# A nanobody against a strand of lactoylglutathione lyase

The surface this nanobody covers on lactoylglutathione lyase from Enterobacterales centres on a β-strand, with a helix and a short loop nearby. It offers exposed backbone for hydrogen bonding, hydrophobic side chains and a few charges. All structures here are computed, and every effect on binding is an estimate from those models that no experiment has tested.

The target sequence: MRIAHIMLRVSNLTRSIKFYTEILNMDLLICKDFPNGKFTIAYVGYGGEFDGALIELTHNWEITEYEIGNGFGHIAIYTEDVFAICDKIILNGGNVVRMPGPKKYGETIIAFATDPDGYQIEFVEYKKTHSINRLNN

The starting nanobody: EVQLQASGGGLVQAGGSLRLSCAASRSLDDSYYSGWYRQAPGKQRELVASIVNEEYINYPDSVKGRFAISRDNAENTVYLQMNSLKPEDTAVYYCNTMTDDLELFWGQGTQVTVSS

Residues are numbered sequentially along each chain, without an antibody numbering scheme. At the outset, the binder's CDR1 and CDR2 loops meet the target's strand from Leu28 to Lys32, and CDR3 rests on hydrophobic residues on and beside it. Each trial makes substitutions in the current lead, the best binder so far, and is compared with it.

## CDR1 and the strand

What does Tyr33Pro/Asn58Lys do? The binder's Tyr33 packs against the target's Leu29 and shares a backbone hydrogen bond with it, while Asn58 has no steady contact. The variant is predicted to bind far more weakly, and no reliable pose emerges. Proline lacks an amide hydrogen and restricts the backbone, so it may disrupt the pairing with the strand.

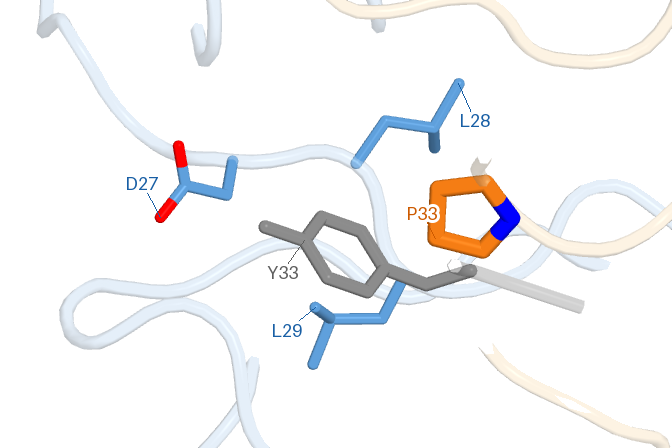
Tyr33Pro beside target Asp27, Leu28 and Leu29, with the old side chain in gray, the new one in orange and the target's residues in blue. These views use one predicted model apiece and draw its polar contacts as dashes; the text counts only contacts that most of the models share.

How does Ser31Gly/Tyr33Pro fare? The binder's Ser31 makes another backbone hydrogen bond, to the target's Cys31, and touches its Lys32, while Tyr33 again starts on target Leu29. The modelled interface deteriorates sharply, leaving no trustworthy pose. Proline is common to both trials, making it the likely cause.

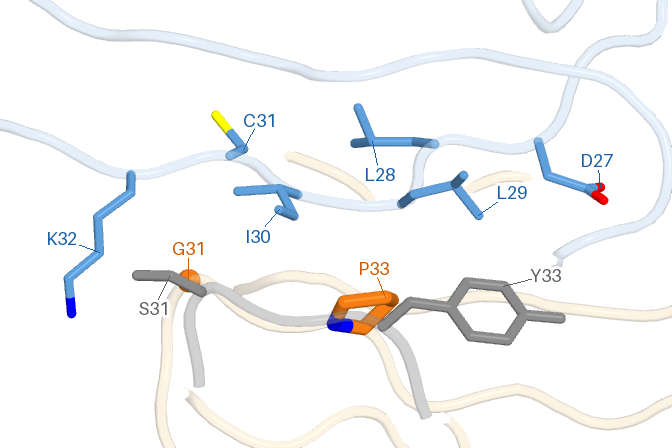
Ser31Gly/Tyr33Pro along the target from Asp27 to Lys32.

## CDR1 and the end of CDR3

What happens with Ser31Gly/Glu103Arg/Leu104Trp? Ser31 sits on the target's Cys31 and Lys32, Glu103 has no steady partner, and Leu104 packs against target Phe50. This combination is predicted to bind more tightly and becomes the current lead.

Gly31 keeps the backbone bond, and the binder's Asp29 now packs on target Lys32, although Leu102 loses target Ile30. Arg103 has no steady contact in this model. Trp104 lies against target Leu29 and Gly48 and hydrogen-bonds to the latter's backbone. A broad ring that can also donate a hydrogen bond plausibly suits this spot, though the three substitutions cannot be credited separately.

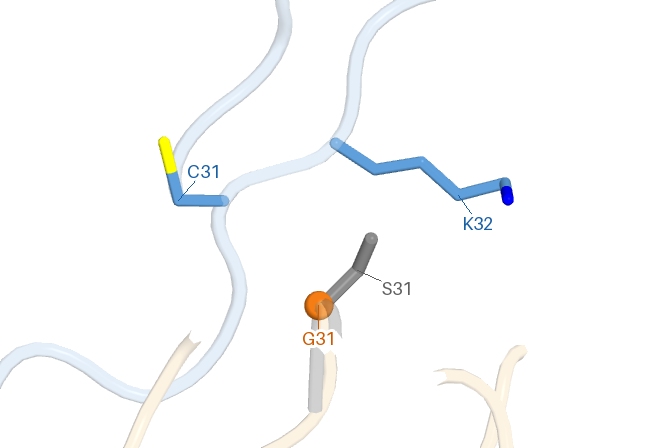
Ser31Gly next to target Cys31 and Lys32.

Where does Gly31Tyr/Tyr32Asp take the design? Gly31 bonds to the backbone of target Cys31, and the binder's Tyr32 packs on target Ile30. The pair is expected to reduce affinity greatly, and the binder cannot be placed with confidence. A large ring may crowd the backbone pairing, and aspartate is a poor partner for isoleucine.

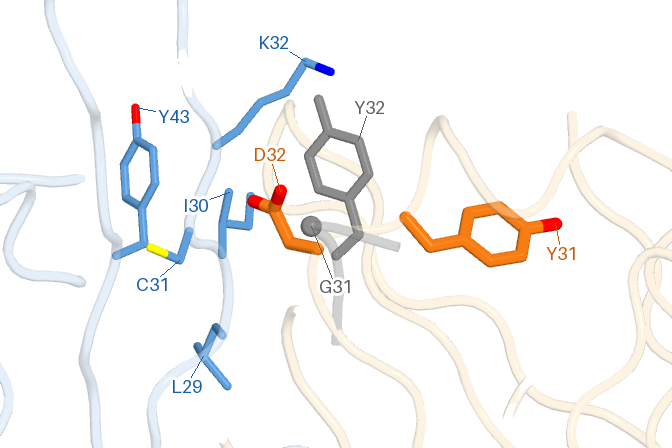
Gly31Tyr/Tyr32Asp near target Ile30, Cys31 and Lys32, with the variant laid onto the earlier design's pose.

## CDR2, the strand and the helix

What comes of Tyr33Ile/Val52Lys? Tyr33 pairs with target Leu29, and Val52 nestles against target Leu28, Ile30 and Cys31. The substitutions are predicted to impair binding severely, with no dependable pose. Pushing a long, charged lysine into that hydrophobic patch is a plausible cost, and isoleucine may contribute.

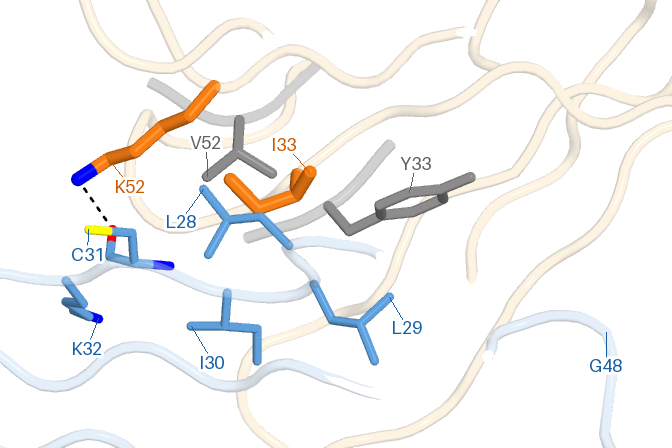
Tyr33Ile/Val52Lys beside the target's strand from Leu28 to Lys32.

How about Asp29Val/Tyr56Lys/Thr99Tyr? The binder's Asp29 forms a salt bridge with target Lys32, Tyr56 packs on Ile17 of the target's helix and Leu28 of its strand, and Thr99 grazes target Ile30. The variant is far inferior by the score, and its placement is uncertain. Valine cannot make the salt bridge and lysine replaces a ring on a hydrophobic surface, so several losses may add up.

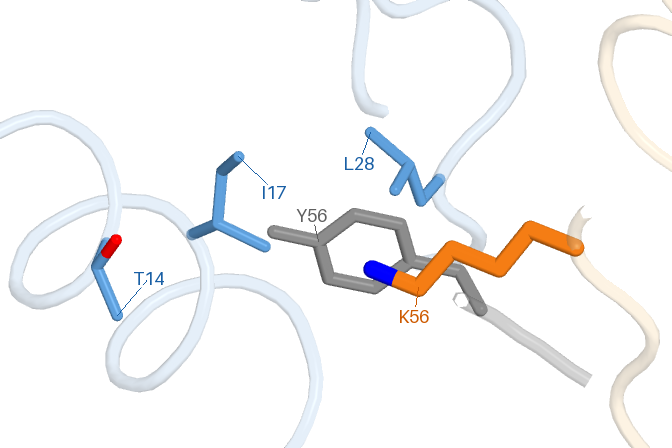
Tyr56Lys near target Thr14, Ile17 and Leu28.

What is the effect of Tyr33Val/Val52Leu? The old residues again cover the target from Leu28 to Cys31. The modelled interface deteriorates badly, and no convincing pose remains. Leucine is uncharged, so charge cannot explain both results at position 52. Space there may be tight, or the β-branched residue placed at 33 in both variants may be responsible.

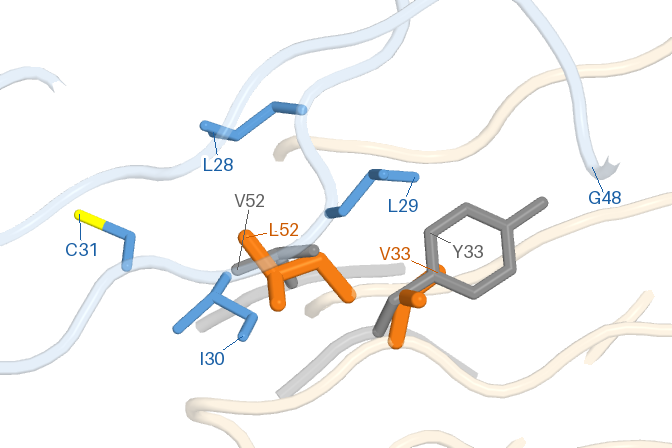
Tyr33Val/Val52Leu beside target Leu28, Leu29, Ile30 and Cys31.

## Around the target's Leu29 and Ile30

What does Met98Leu/Leu102Ile change? Met98 packs on target Leu29 and Ile30, and Leu102 on target Tyr43 and Leu54. Predicted binding is about the same, so the current lead stays. Leu98 keeps both of methionine's partners, while Ile102 only brushes target Ile30. This region seems to tolerate modest exchanges among hydrophobic side chains.

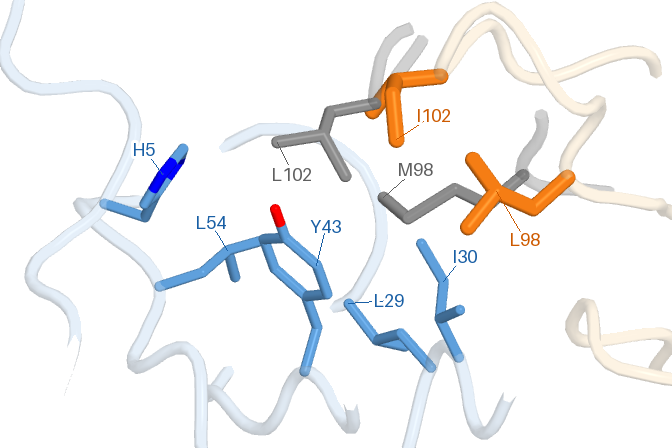
Met98Leu/Leu102Ile among target Leu29, Ile30, Tyr43 and Leu54.

How does the design respond to Tyr33Arg/Met98Val? Both old residues touch target Leu29, and Met98 also reaches Ile30. The pair is expected to enhance affinity and is carried forward.

Arg33 preserves the packing and backbone bond with target Leu29 and adds a hydrogen bond to the backbone of target Leu28. Val98 makes only light contact with Leu29, while Leu102 regains target Ile30 and Trp104 gains packing and a backbone bond with target Glu49. Arginine's long stem can lie on leucine while its tip donates hydrogen bonds, and the smaller valine may let its neighbours settle closer. Either could account for the gain.

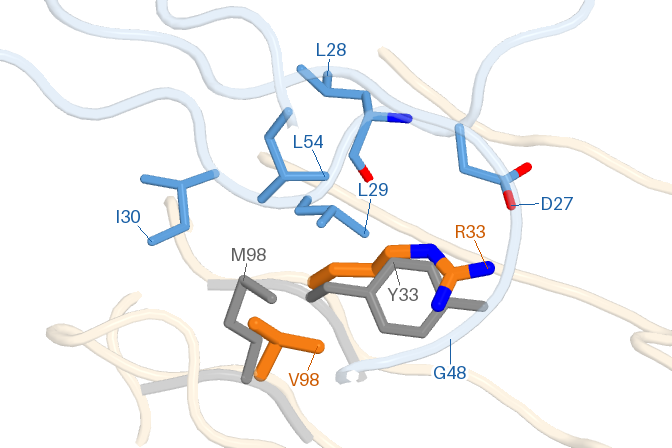
Tyr33Arg/Met98Val near target Asp27, Leu28, Leu29 and Ile30.

What follows from Tyr32Leu/Asp100Glu? Tyr32 packs on target Ile30, which Asp100 only skims. The variant is predicted to improve binding and takes over as the current lead. Leu32 and Glu100 touch Ile30 much as their predecessors did, and Arg33 now also packs on target Asp27. Leucine is a natural partner for isoleucine, but these contacts do not clearly explain the gain.

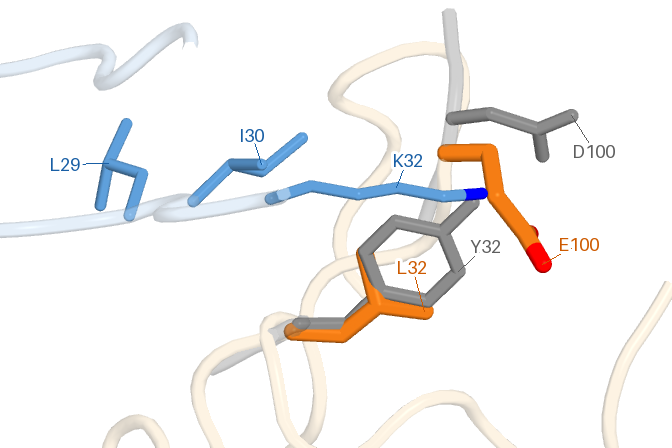
Tyr32Leu/Asp100Glu near target Leu29, Ile30 and Lys32.

## Hydrogen bonds along the strand

What does Arg33Pro/Asn53Val bring? Arg33 engages target Asp27, Leu28 and Leu29, and Asn53 hydrogen-bonds to the backbone of target Cys31. Binding is predicted to be much weaker, and the model settles on no reliable pose. Neither new side chain can donate a hydrogen bond, and proline also lacks the backbone amide hydrogen, so the grip on the strand probably loosens at both places.

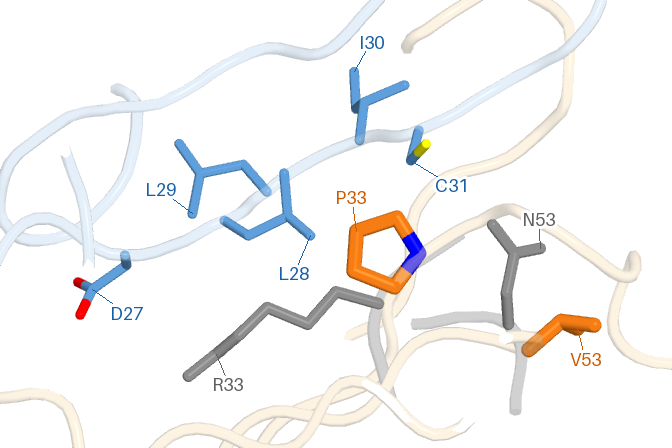
Arg33Pro/Asn53Val along the target from Asp27 to Cys31.

How does Gly31Leu/Val98Trp turn out? Gly31 pairs with target Cys31, and in the current lead Val98 packs on target Leu29. The variant is greatly inferior by the score and lacks a credible pose. Both substitutions add bulk close to the strand, which may hold the backbones apart. Position 98 has accepted methionine and leucine, but tryptophan is considerably larger.

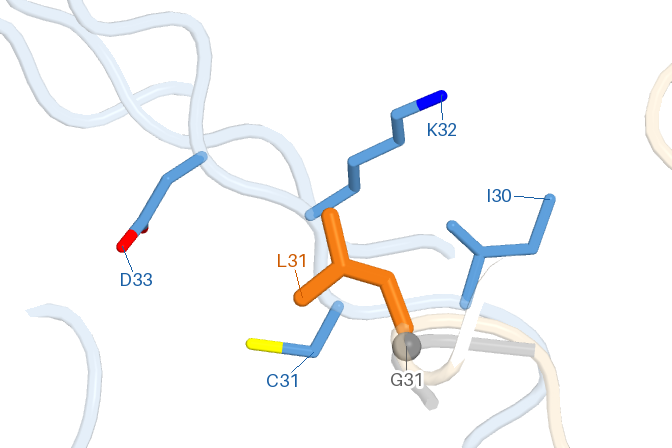
Gly31Leu near target Ile30, Cys31, Lys32 and Asp33, with the variant laid onto the earlier design's pose.

What about Gly31Ala/Arg33Phe/Val98Thr? Gly31 bonds to target Cys31, Arg33 spans target Asp27 to Leu29, and Val98 rests on Leu29. The trio is expected to reduce affinity drastically, with no clear placement of the binder. Phenylalanine gives up arginine's side-chain hydrogen bonding, and threonine puts a hydroxyl near leucine. Still, the similar Ser31 and Tyr33 were tolerated earlier, so the size of the drop is hard to explain.

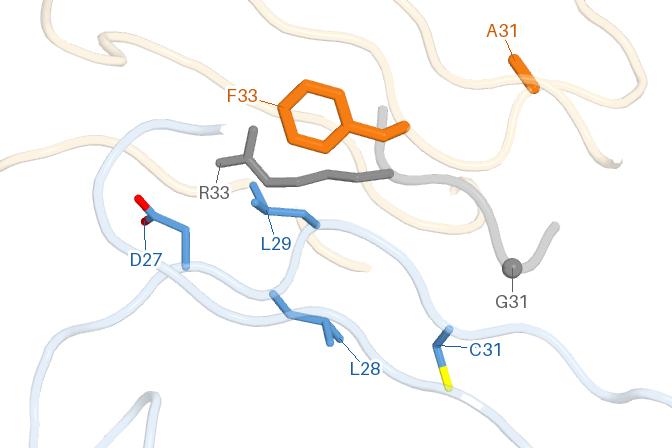
Gly31Ala/Arg33Phe beside target Asp27, Leu28, Leu29 and Cys31.

## The helix and the loop

What results from Tyr56Thr/Trp104His? Tyr56 packs on target Ile17 and Leu28 and, in the current lead, hydrogen-bonds to target Thr14. Trp104 covers target Leu29 and the loop from Gly47 to Glu49. The pair is predicted to impair binding.

Thr56 retains only target Leu28, and His104 only target Glu49. Val98 picks up target Ile30, but Val52 loses target Cys31, Arg33 loses its bond to target Leu28, and a salt bridge that Arg103 has formed with target Glu49 disappears. The smaller side chains probably leave too much of the helix and loop uncovered.

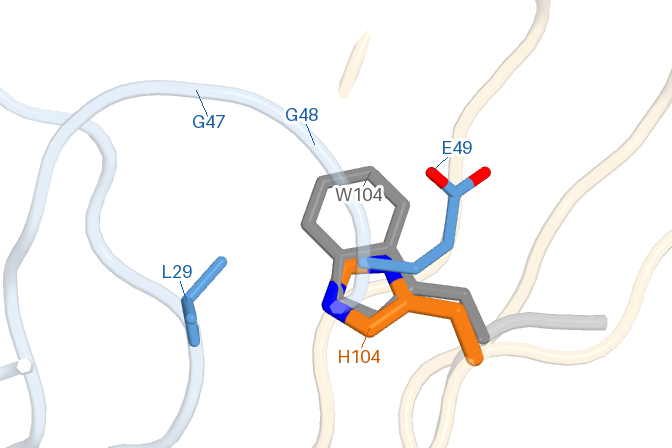
Trp104His near target Leu29, Gly47, Gly48 and Glu49.

How does Tyr56Trp/Leu102Asp compare? Tyr56 bridges the target's helix and strand, and Leu102 sits among target Leu29, Ile30, Tyr43 and Leu54. The variant is predicted to bind more weakly. Trp56 packs more widely, on target Thr14, Ile17, Lys18 and Leu28, but lacks the hydrogen bond to Thr14. Asp102 keeps only target Leu54, and Arg33 loses its bond to target Leu28. A carboxylate in that hydrophobic cluster is a likely penalty, so tryptophan itself may be harmless.

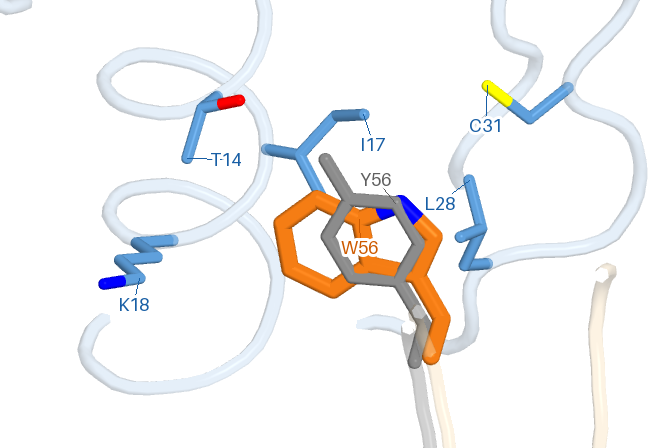
Tyr56Trp beside target Thr14, Ile17, Lys18 and Leu28.

What happens with Asn53Tyr/Trp104Lys? Asn53 bonds to the backbone of target Cys31, while Trp104 spreads across target Leu29 and the loop. The modelled interface deteriorates greatly. Tyr53 keeps the hydrogen bond and adds packing on Cys31, but Lys104 touches only target Gly47. The binder's Asp29 loses target Lys32, salt bridge included, and Arg33 trades its bond to target Leu28 for packing. Losing the broad ring at 104 is the likelier cause, though it is not isolated.

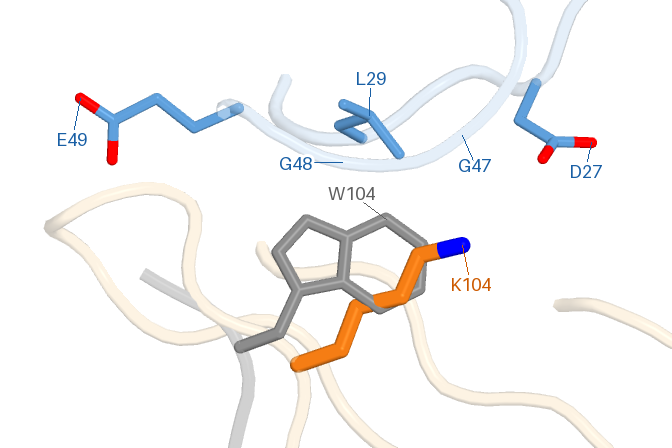
Trp104Lys near target Leu29, Gly47, Gly48 and Glu49.

## What this surface asks of a binder

The best design overall carries Ser31Gly/Tyr32Leu/Tyr33Arg/Met98Val/Asp100Glu/Glu103Arg/Leu104Trp. It is predicted to bind far more tightly than the starting nanobody, with a confidently modelled interface.

Its sequence: EVQLQASGGGLVQAGGSLRLSCAASRSLDDGLRSGWYRQAPGKQRELVASIVNEEYINYPDSVKGRFAISRDNAENTVYLQMNSLKPEDTAVYYCNTVTEDLRWFWGQGTQVTVSS

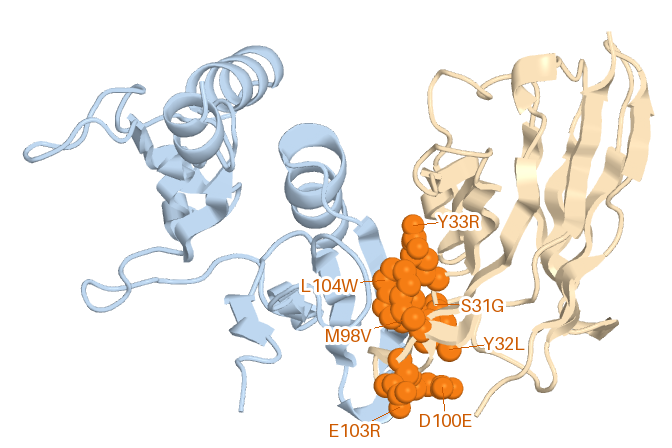
The whole final complex, with the target in pale blue, the binder in pale orange and the side chains that differ from the start as orange spheres.

The predictions favor a binder whose positions 31 and 33 pair with the backbone of the target's Cys31 and Leu29. That means a small residue at 31, with glycine in the best design, and arginine at 33 to reach the backbone of target Leu28. The binder's Asn53 adds a further hydrogen bond to the strand.

Around those bonds, the models favor aliphatic side chains at binder positions 32, 52, 98 and 102, tyrosine at 56 against the helix, and tryptophan at 104 over the loop. The binder's Asp29 and Arg103 match the charges of the target's Lys32 and Glu49.

The predictions argue against proline at 33, bulky residues at 31, a very large one at 98, smaller replacements at 56 and 104, and charges at 32, 52, 56 or 102. Because every trial combines substitutions, these preferences are inferences, and the case against proline is the best supported.